# Nanobody changes against a DUF3291 domain-containing protein from Stappiaceae

Target sequence: MARYHVSVTGLRLKSWFHVVLFWRHAMPSYNQAREAEGNVLTDVLKREGVHHTLTVWESETAMKRFLYRGAHRKAIKTFPRIATGTTWSYGSDEIPSWPEALAQLEKHGRTYTAPG

Starting nanobody, numbered sequentially along the chain: QVQLVESGGGVVQTGDSLMLSCTVSGHTFSTDVAGWFRQTPRKQREFVAAITNNGRVTIYGNSVKGRFTVSRDNAKNMVYLRMNSLKPEDTAVYFCAVTVLGIYSARYPDGYNYWGQGTQVTVSS

The predicted pose of the binder on its target:
């Protein structure tokens, strides 16, 4: 088993006027992840119009507990309506840098859909 | 409403160690990334170190890596910078700062909303 479970996501807003609604959900979700049990790291990066999120977890189970609760649960219902993008998660023995995480997303990313 | 107060600065000799402390008052410290910066009169503010809110990840500027250690005590609302093997080029005013941004963005001064007043560290040759 890998030491860490990594999740990296990139979302592009469908239109600029979605920015307020995006942040109404994104900011509470970011705070939830940073405070979640088992979270090792939560970081964000905006690059070329894409809102990227990087989270690193002690286990996949810890990440899944975060995904289905609180503000993030509400965000996953809203984001597909206002954004498109990709997501990827993978096991890693080291905490990735942004270039490493973005390379993983570019190579393996799947179309963002609400987790079931 | 967030206030940051640095302490522990002073005059030391090359090769000495020194520990800086930063007391953070305000309700959000335990959720913030904390960073240390330094500045000399003729240079831009230089990134020194940062530590995540949960203390699990630290990053350092290239000029201090291996010599400085950042740590935090969330119960006491404190962030620390232990400086070993001090050199004359480490002479600067040292500032602590906090941000809600992630650790990798914490290398840049523009990402911080709250700053201390600074403490002077002077390293004699």
């Amino acid at each position: 088993m890998a030491r860490y479970h990594v999740s990296v996501t990139g979302l592009r807003l469908k239109s600029w006027f979605h920015v307020v609604l995006f942040w109404r959900h994104a900011m509470p979700s970011y705070n939830q992840a940073r405070e979640a049990e088992g979270n090792v790291l939560t970081d964000v990066l905006k690059r070329e119009g894409v809102h990227h999120t990087l989270t690193v977890w002690e286990s996949e189970t810890a990440m899944k507990r975060f995904l289905y609760r609180g503000a993030h649960r509400k965000a996953i219902k809203t984001f597909p309506r206002i954004a498109t993008g990709t997501t990827w998660s993978y096991g890693s023995d080291e905490i990735p840098s942004w270039p490493e995480a973005l390379a993983q997303l570019e190579k393996h990313g799947r179309t963002y859909t609400a987790p079931g | 409403q967030v206030q940051l107060v640095e302490s522990g600065g002073g005059v030391v000799q090359t090769g000495d160690s020194l520990m800086l402390s930063c007391t953070v008052s305000g309700h959000t410290f335990s959720t913030d990334v904390a960073g240390w910066f330094r500045q000399t009169p003729r240079k831009q503010r230089e990134f020194v170190a940062a530590i995540t809110n949960n203390g699990r990840v630290t990053i350092y500027g290239n000029s201090v890596k291996g010599r400085f250690t950042v740590s935090r005590d969330n119960a006491k609302n404190m962030v620390y910078l232990r400086m070993n093997s001090l050199k004359p080029e480490d002479t600067a005013v040292y500032f602590c700062a906090v941000t809600v941004l992630g650790i990798y963005s914490a290398r840049y001064p523009d990402g911080y909303n709250y700053w201390g007043q600074g403490t002077q560290v002077t390293v004699s040759s």

All structures and binding effects described here are computed predictions, not measurements.

## D to L at position 32, G to D at position 102

How does the starting nanobody respond to these changes in CDR1 and CDR3?

Predicted binding is greatly reduced, and the mutant has no reliable pose. Binder D32 only grazes target R34, but the backbone of G102 hydrogen-bonds to target Y30 and D43. An aspartate there may crowd the surface and repel D43, though either change could be responsible.

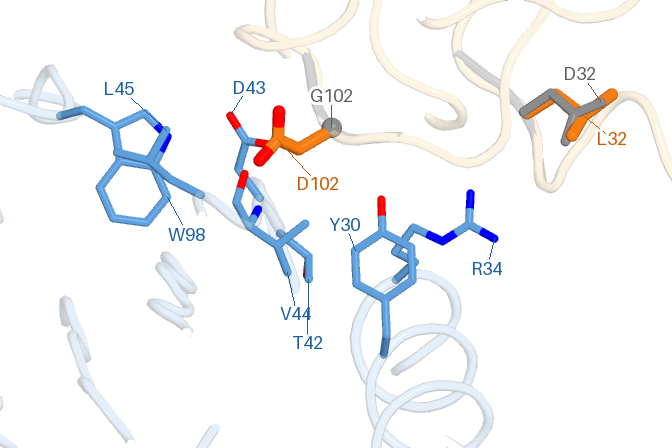
G to D at position 102 and D to L at position 32, overlaid on the earlier pose near target Y30, R34 and D43, with old side chains gray, new ones orange and target residues blue. Only one of the repeated predictions is pictured each time, with dashes for its possible hydrogen bonds; the text follows the consensus of the predictions, so the two can differ.

## L to W at position 101, Y to R at position 104

What do tryptophan and arginine do for CDR3?

The calculation strongly disfavors them and finds no dependable pose. Binder L101 hardly meets target Y30, whereas Y104 rests against target D43 and W98 and hydrogen-bonds to D43 and the P96 backbone. Arginine might pair with D43 but probably cannot replace the ring's fit.

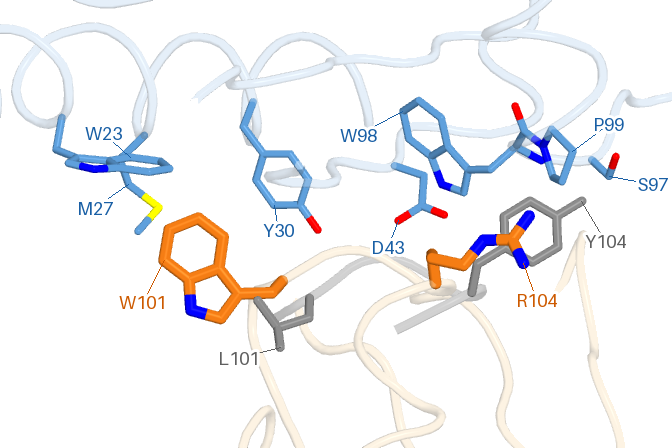
L to W at position 101 and Y to R at position 104, near target Y30, D43 and W98.

## T to N at position 52, R to K at position 56

What follows from two polar substitutions in CDR2?

Predicted binding is improved, and this mutant becomes the best design so far. Binder T52 has no steady contact, while N52 hydrogen-bonds to the backbone of target V40, plausibly because its amide reaches farther. K56 keeps arginine's packing on target V40 and salt bridge with E58, adding a bond to the N39 backbone.

Elsewhere, binder V57, V100 and Y104 gain contacts with target V40, R34 and L41, respectively. The credit belongs to the pair.

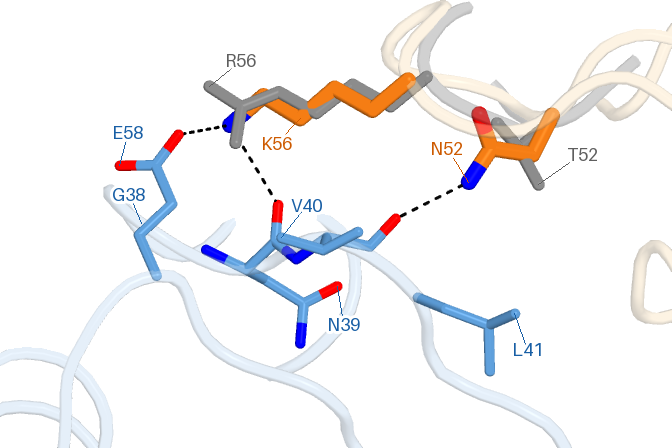
T to N at position 52 and R to K at position 56, near target N39, V40 and E58.

## L to I at position 101, Y to Q at position 104

How does the design carrying N52 and K56 fare with these changes?

The result is a large predicted loss. Binder I101 gives up leucine's faint touch on target Y30. Q104 preserves tyrosine's hydrogen bonds and its packing on target D43 and W98, but not on L41 and S97. This suggests that hydrogen bonding alone is insufficient at 104.

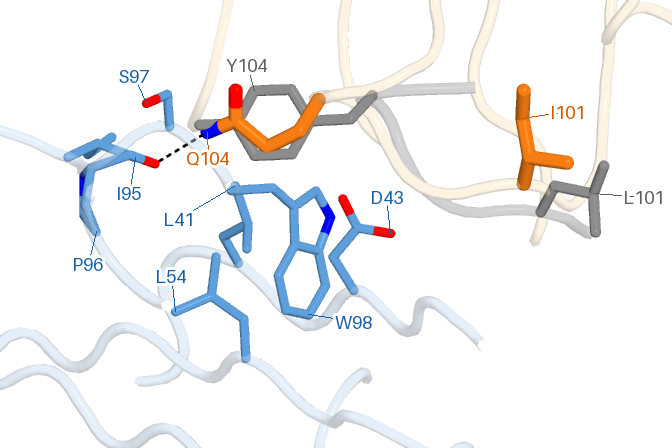
L to I at position 101 and Y to Q at position 104, near target L41, D43 and W98.

## L to P at position 101, Y to R at position 104

What if arginine at 104 is paired with proline instead?

This pair is expected to reduce affinity sharply, and its placement is uncertain. Proline restricts the binder's backbone near target Y30, while arginine again removes the ring lying against target W98. Both R104 mutants fare badly, but neither isolates that change.

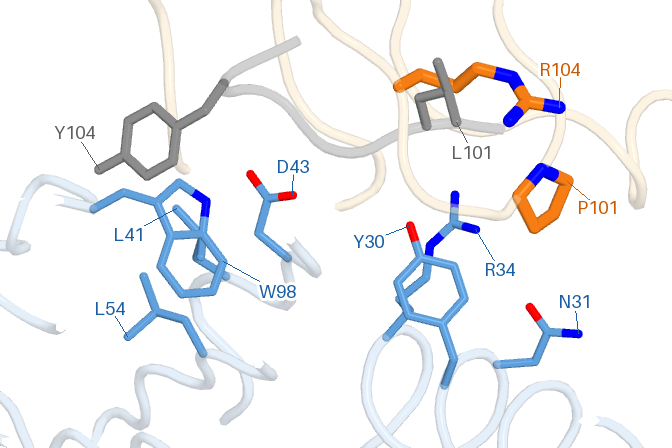
L to P at position 101 and Y to R at position 104, overlaid on the earlier pose near target Y30 and W98.

## V to M at position 100, G to Y at position 102

How do larger side chains affect this stretch of CDR3?

They are predicted to be highly deleterious, leaving no credible pose. Binder V100 bonds to target Y30 and R34 through its backbone, which methionine could also do. G102 lies lightly against target Y30, T42 and D43, so an inserted ring is the likelier problem.

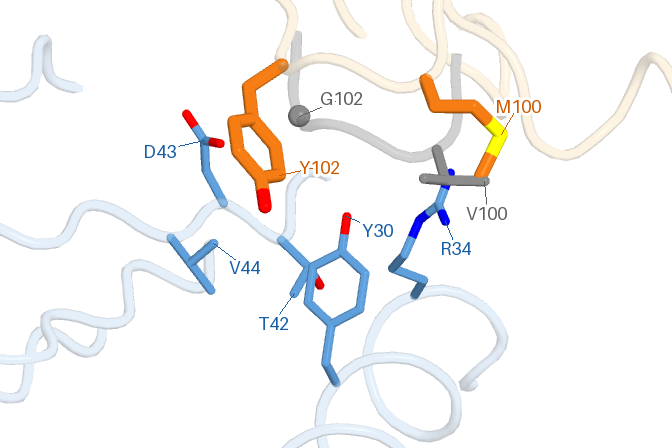
V to M at position 100 and G to Y at position 102, near target Y30, R34 and D43.

## V to A at position 57, I to F at position 103

What happens when one hydrophobic side chain shrinks and another grows?

The calculation favors this mutant, making it the best design so far. Binder I103 packs against target L41; F103 covers D43 too and bonds to it through its backbone. A57 gives up valine's packing on target V40 and L41, only brushing L41 and I95.

Binder L101 now settles against target Y30 and V44, although K56 loses its bond to N39 and Y104 its packing on L41 and D43. The broad ring may seat CDR3 better on the target's strand, but the smaller A57 could also contribute.

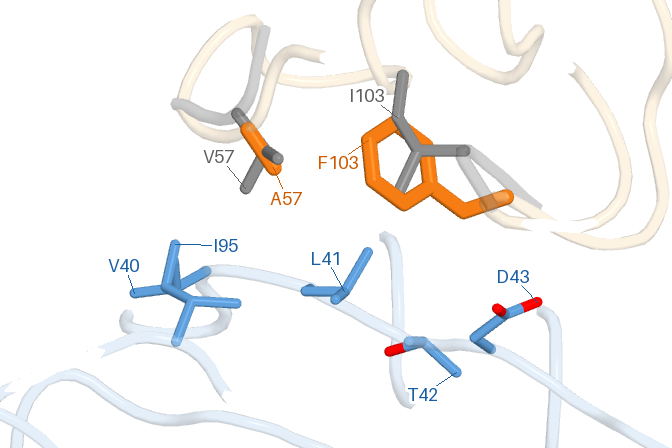
V to A at position 57 and I to F at position 103, near target V40, L41 and D43.

## N to L at position 54, G to E at position 102

With A57 and F103 carried forward, what do leucine and glutamate bring?

Predicted binding is much reduced, with no trustworthy pose. Leucine cannot reproduce the side-chain hydrogen bond from binder N54 to the target N39 backbone. Glutamate adds bulk and negative charge near target D43, where G102 bonds to Y30. Either could account for the loss.

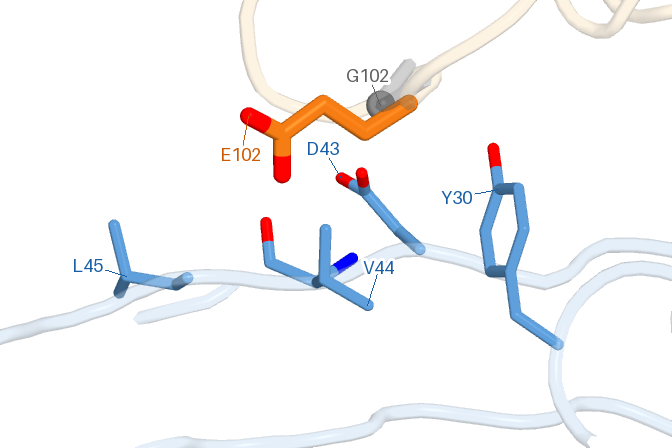
G to E at position 102, overlaid on the earlier pose near target Y30 and D43.

## K to R at position 56, L to K at position 101

What comes of restoring arginine in CDR2 and adding lysine to CDR3?

The combination is expected to reduce affinity. Binder R56 retains the contacts with target V40 and E58 and bonds to the N39 backbone, and Y104 regains L41. However, K101 abandons leucine's packing on target Y30 and V44. Binder V100 and G102 also lose their bonds to Y30, and F103 its packing on D43. A charge beside this hydrophobic patch probably loosens the loop.

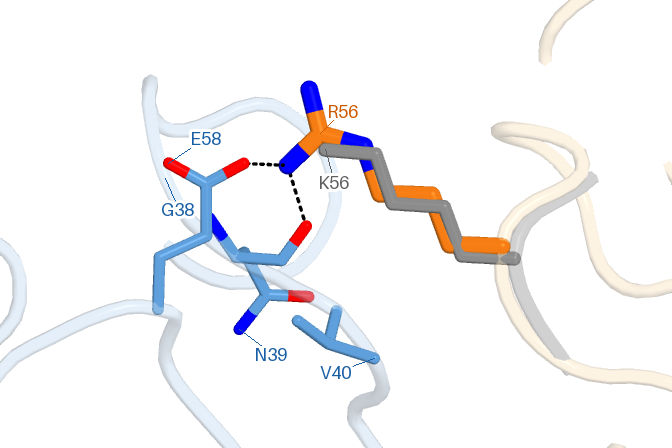
K to R at position 56, near target N39, V40 and E58.

## L to K at position 101, Y to V at position 104

How does the same lysine fare alongside valine?

The predicted loss is large, and no convincing pose emerges. Besides removing leucine from target Y30 and V44, the mutant shortens binder residue 104. Valine lacks a hydroxyl for the target P96 backbone and is probably too small to cover S97 and W98.

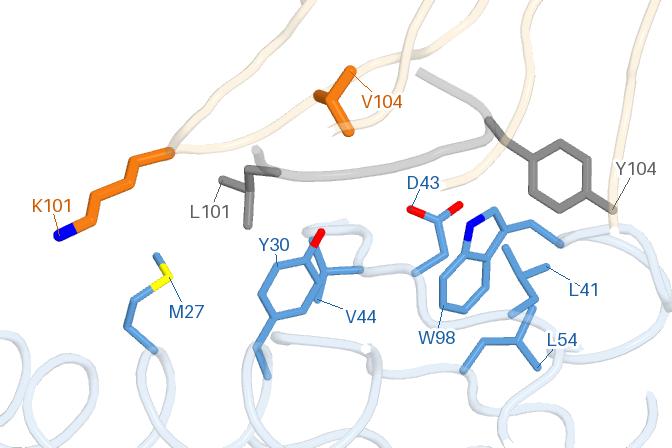
L to K at position 101 and Y to V at position 104, overlaid on the earlier pose near target Y30, V44 and W98.

## N to V at position 52, F to K at position 103

What is the effect of valine in CDR2 with lysine in CDR3?

The calculation heavily disfavors the mutant and cannot place it reliably. Valine lacks the amide that links binder N52 to the target V40 backbone. Lysine could attract target D43, but seems a poor substitute for the F103 ring against hydrophobic L41.

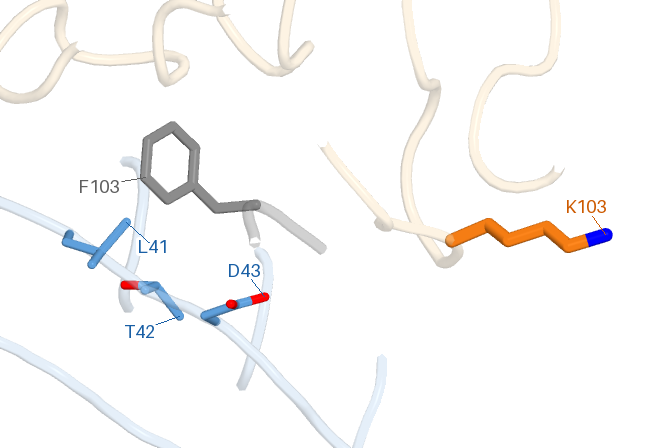
F to K at position 103, overlaid on the earlier pose near target L41 and D43.

## G to F at position 102, Y to V at position 104

What if CDR3 gains a ring at one position and loses one at another?

Predicted binding is severely reduced, and the pose is unresolved. Binder F102 may obstruct the backbone's approach to target Y30, while V104 removes the ring from target S97 and W98. These effects cannot be separated.

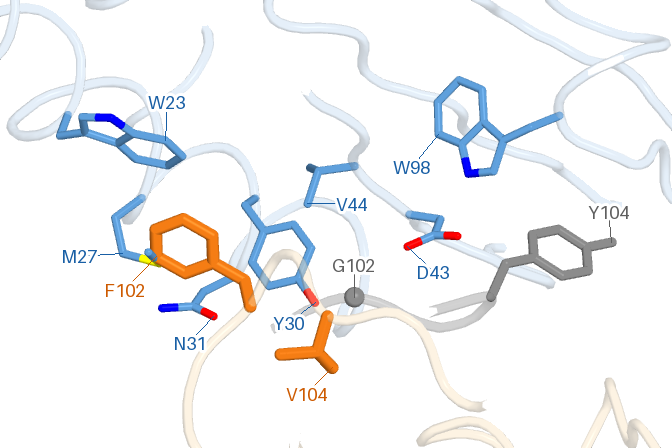
G to F at position 102 and Y to V at position 104, overlaid on the earlier pose near target Y30 and W98.

## G to M at position 102, Y to N at position 104

How do methionine and asparagine perform at those positions?

They are predicted to be strongly deleterious, despite forming new contacts. Binder M102 packs against target V44, N104 bonds to D43 and the V44 backbone, and N53 leans on R34. But residue 104 leaves target P96, S97 and W98, residues 100 and 102 lose their bonds to Y30, and L101 loses its packing. The loop appears to shift into a poorer fit.

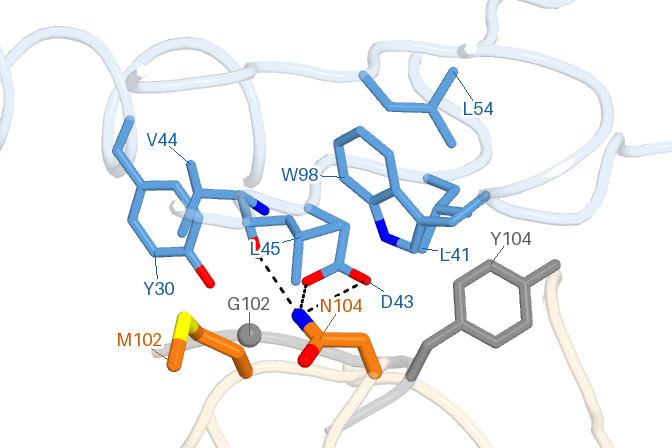
G to M at position 102 and Y to N at position 104, near target Y30, D43 and V44.

## K to Y at position 56, F to I at position 103

What happens when isoleucine returns together with a CDR2 tyrosine?

A large predicted loss follows. Binder Y56 stays against target V40 but trades the E58 salt bridge for a hydrogen bond. I103 keeps target L41 and loses D43, while Y104 regains packing on both. Binder L101 comes away from target Y30 and V44, a patch it gained when F103 arrived, suggesting that the ring supports the surrounding loop.

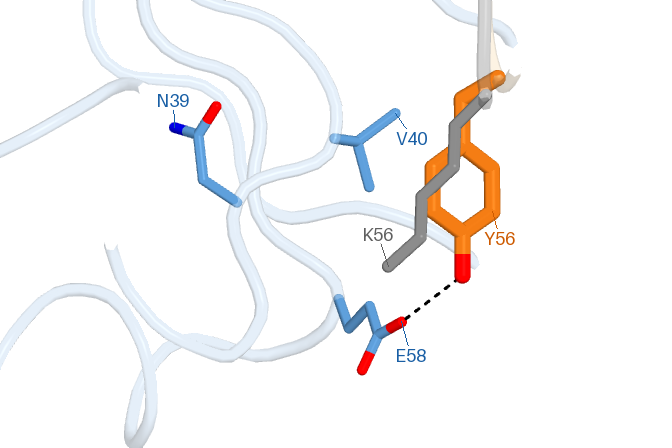
K to Y at position 56, near target V40 and E58.

## T to S at position 31, V to L at position 100

How much do these conservative changes in CDR1 and CDR3 matter?

Predicted binding is essentially unchanged, so the best design so far stands. Binder S31 keeps the backbone bond to target R34 and adds a hydrogen bond to E35. L100 holds its backbone bond to target Y30 but loses R34. These differences may offset each other, or may simply matter little.

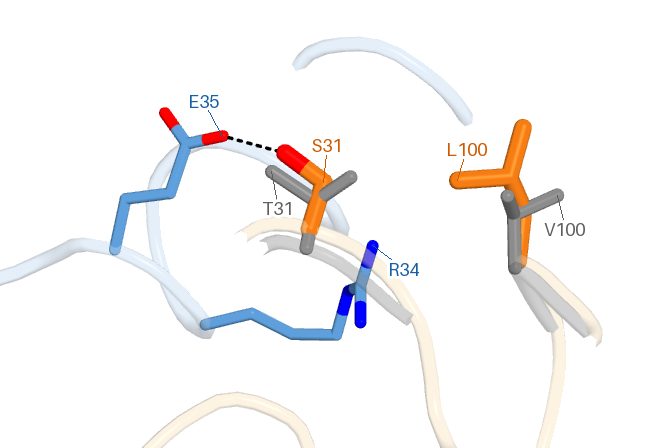
T to S at position 31 and V to L at position 100, near target R34 and E35.

## G to H at position 102, F to R at position 103

What do histidine and arginine offer near the target's acidic D43?

They are expected to reduce affinity greatly, and no stable placement is found. Histidine probably crowds the space where binder G102 approaches target Y30. Arginine, like lysine earlier, replaces the F103 ring on target L41 and D43 with a flexible, charged chain.

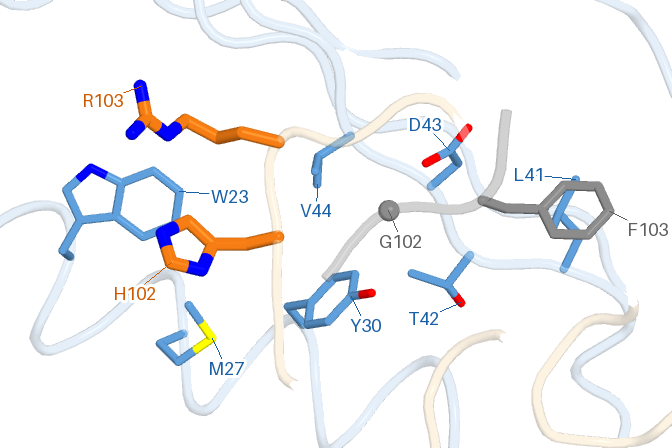
G to H at position 102 and F to R at position 103, overlaid on the earlier pose near target Y30, L41 and D43.

## N to S at position 54, Y to W at position 104

What results when both substitutions keep their chemical class?

The calculation strongly disfavors the pair. Binder W104 preserves tyrosine's contacts and adds packing on target P96, yet L101 loses target V44 and G102 its bond to Y30. S54 merely skims target N39 and V40, without asparagine's hydrogen bond. The larger ring may displace CDR3, or serine may be too short to secure CDR2.

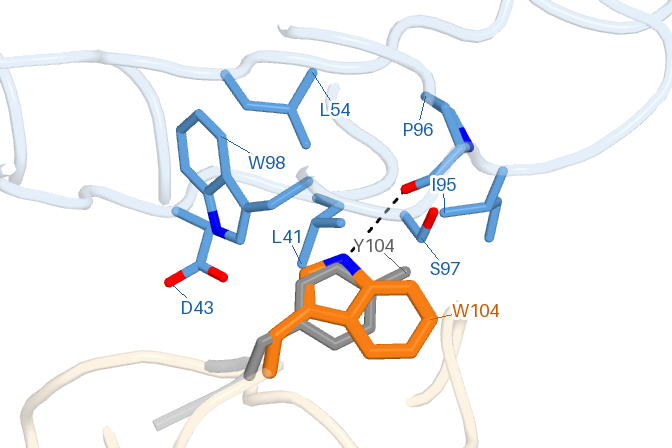
Y to W at position 104, near target P96, S97 and W98.

## K to I at position 56, V to Y at position 100

How does the design respond to isoleucine in CDR2 and tyrosine in CDR3?

The pair is predicted to be roughly neutral and is not kept. Binder I56 packs against target V40 without the E58 salt bridge, and Y100 retains the backbone bonds to target Y30 and R34. Unless tyrosine compensates, the salt bridge is dispensable, which points toward position 103 in the earlier Y56 mutant's loss.

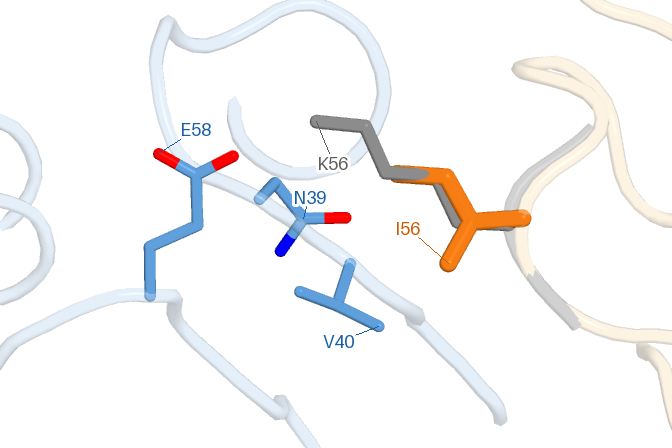
K to I at position 56, near target V40 and E58.

## What this target wants from a binder

The best design overall carries T to N at position 52, R to K at position 56, V to A at position 57 and I to F at position 103. Its predicted binding is greatly improved over the start, and its modelled interface is confident.

Final sequence: QVQLVESGGGVVQTGDSLMLSCTVSGHTFSTDVAGWFRQTPRKQREFVAAINNNGKATIYGNSVKGRFTVSRDNAKNMVYLRMNSLKPEDTAVYFCAVTVLGFYSARYPDGYNYWGQGTQVTVSS

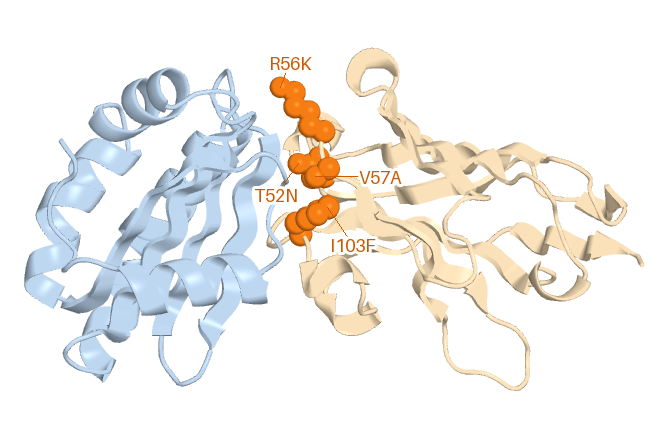
The final complex, with the target pale blue, the binder pale orange and the side chains that differ from the start as orange spheres.

Because every mutant carries paired changes, preferences at single positions are inferences. The predictions favor a closely fitted CDR3: leucine at 101 against target Y30 and V44, glycine at 102 beside Y30, phenylalanine at 103 over L41 and D43, and tyrosine at 104 reaching D43, P96, S97 and W98.

In CDR2, they favor asparagines at 52 and 54 to bond with the backbone of target V40 and N39, alongside N53, which bonds to the R34 backbone. Position 56 packs against target V40 in every variant and may not need a charge. Positions 31 and 100 bind mainly through their backbones and appear more tolerant.

The predictions disfavor every tested side chain at 102, every tested replacement of Y104, even tryptophan, and positive charges at 101 or 103. Extra contacts are not worth pursuing when they come at the cost of CDR3's modelled fit against target Y30.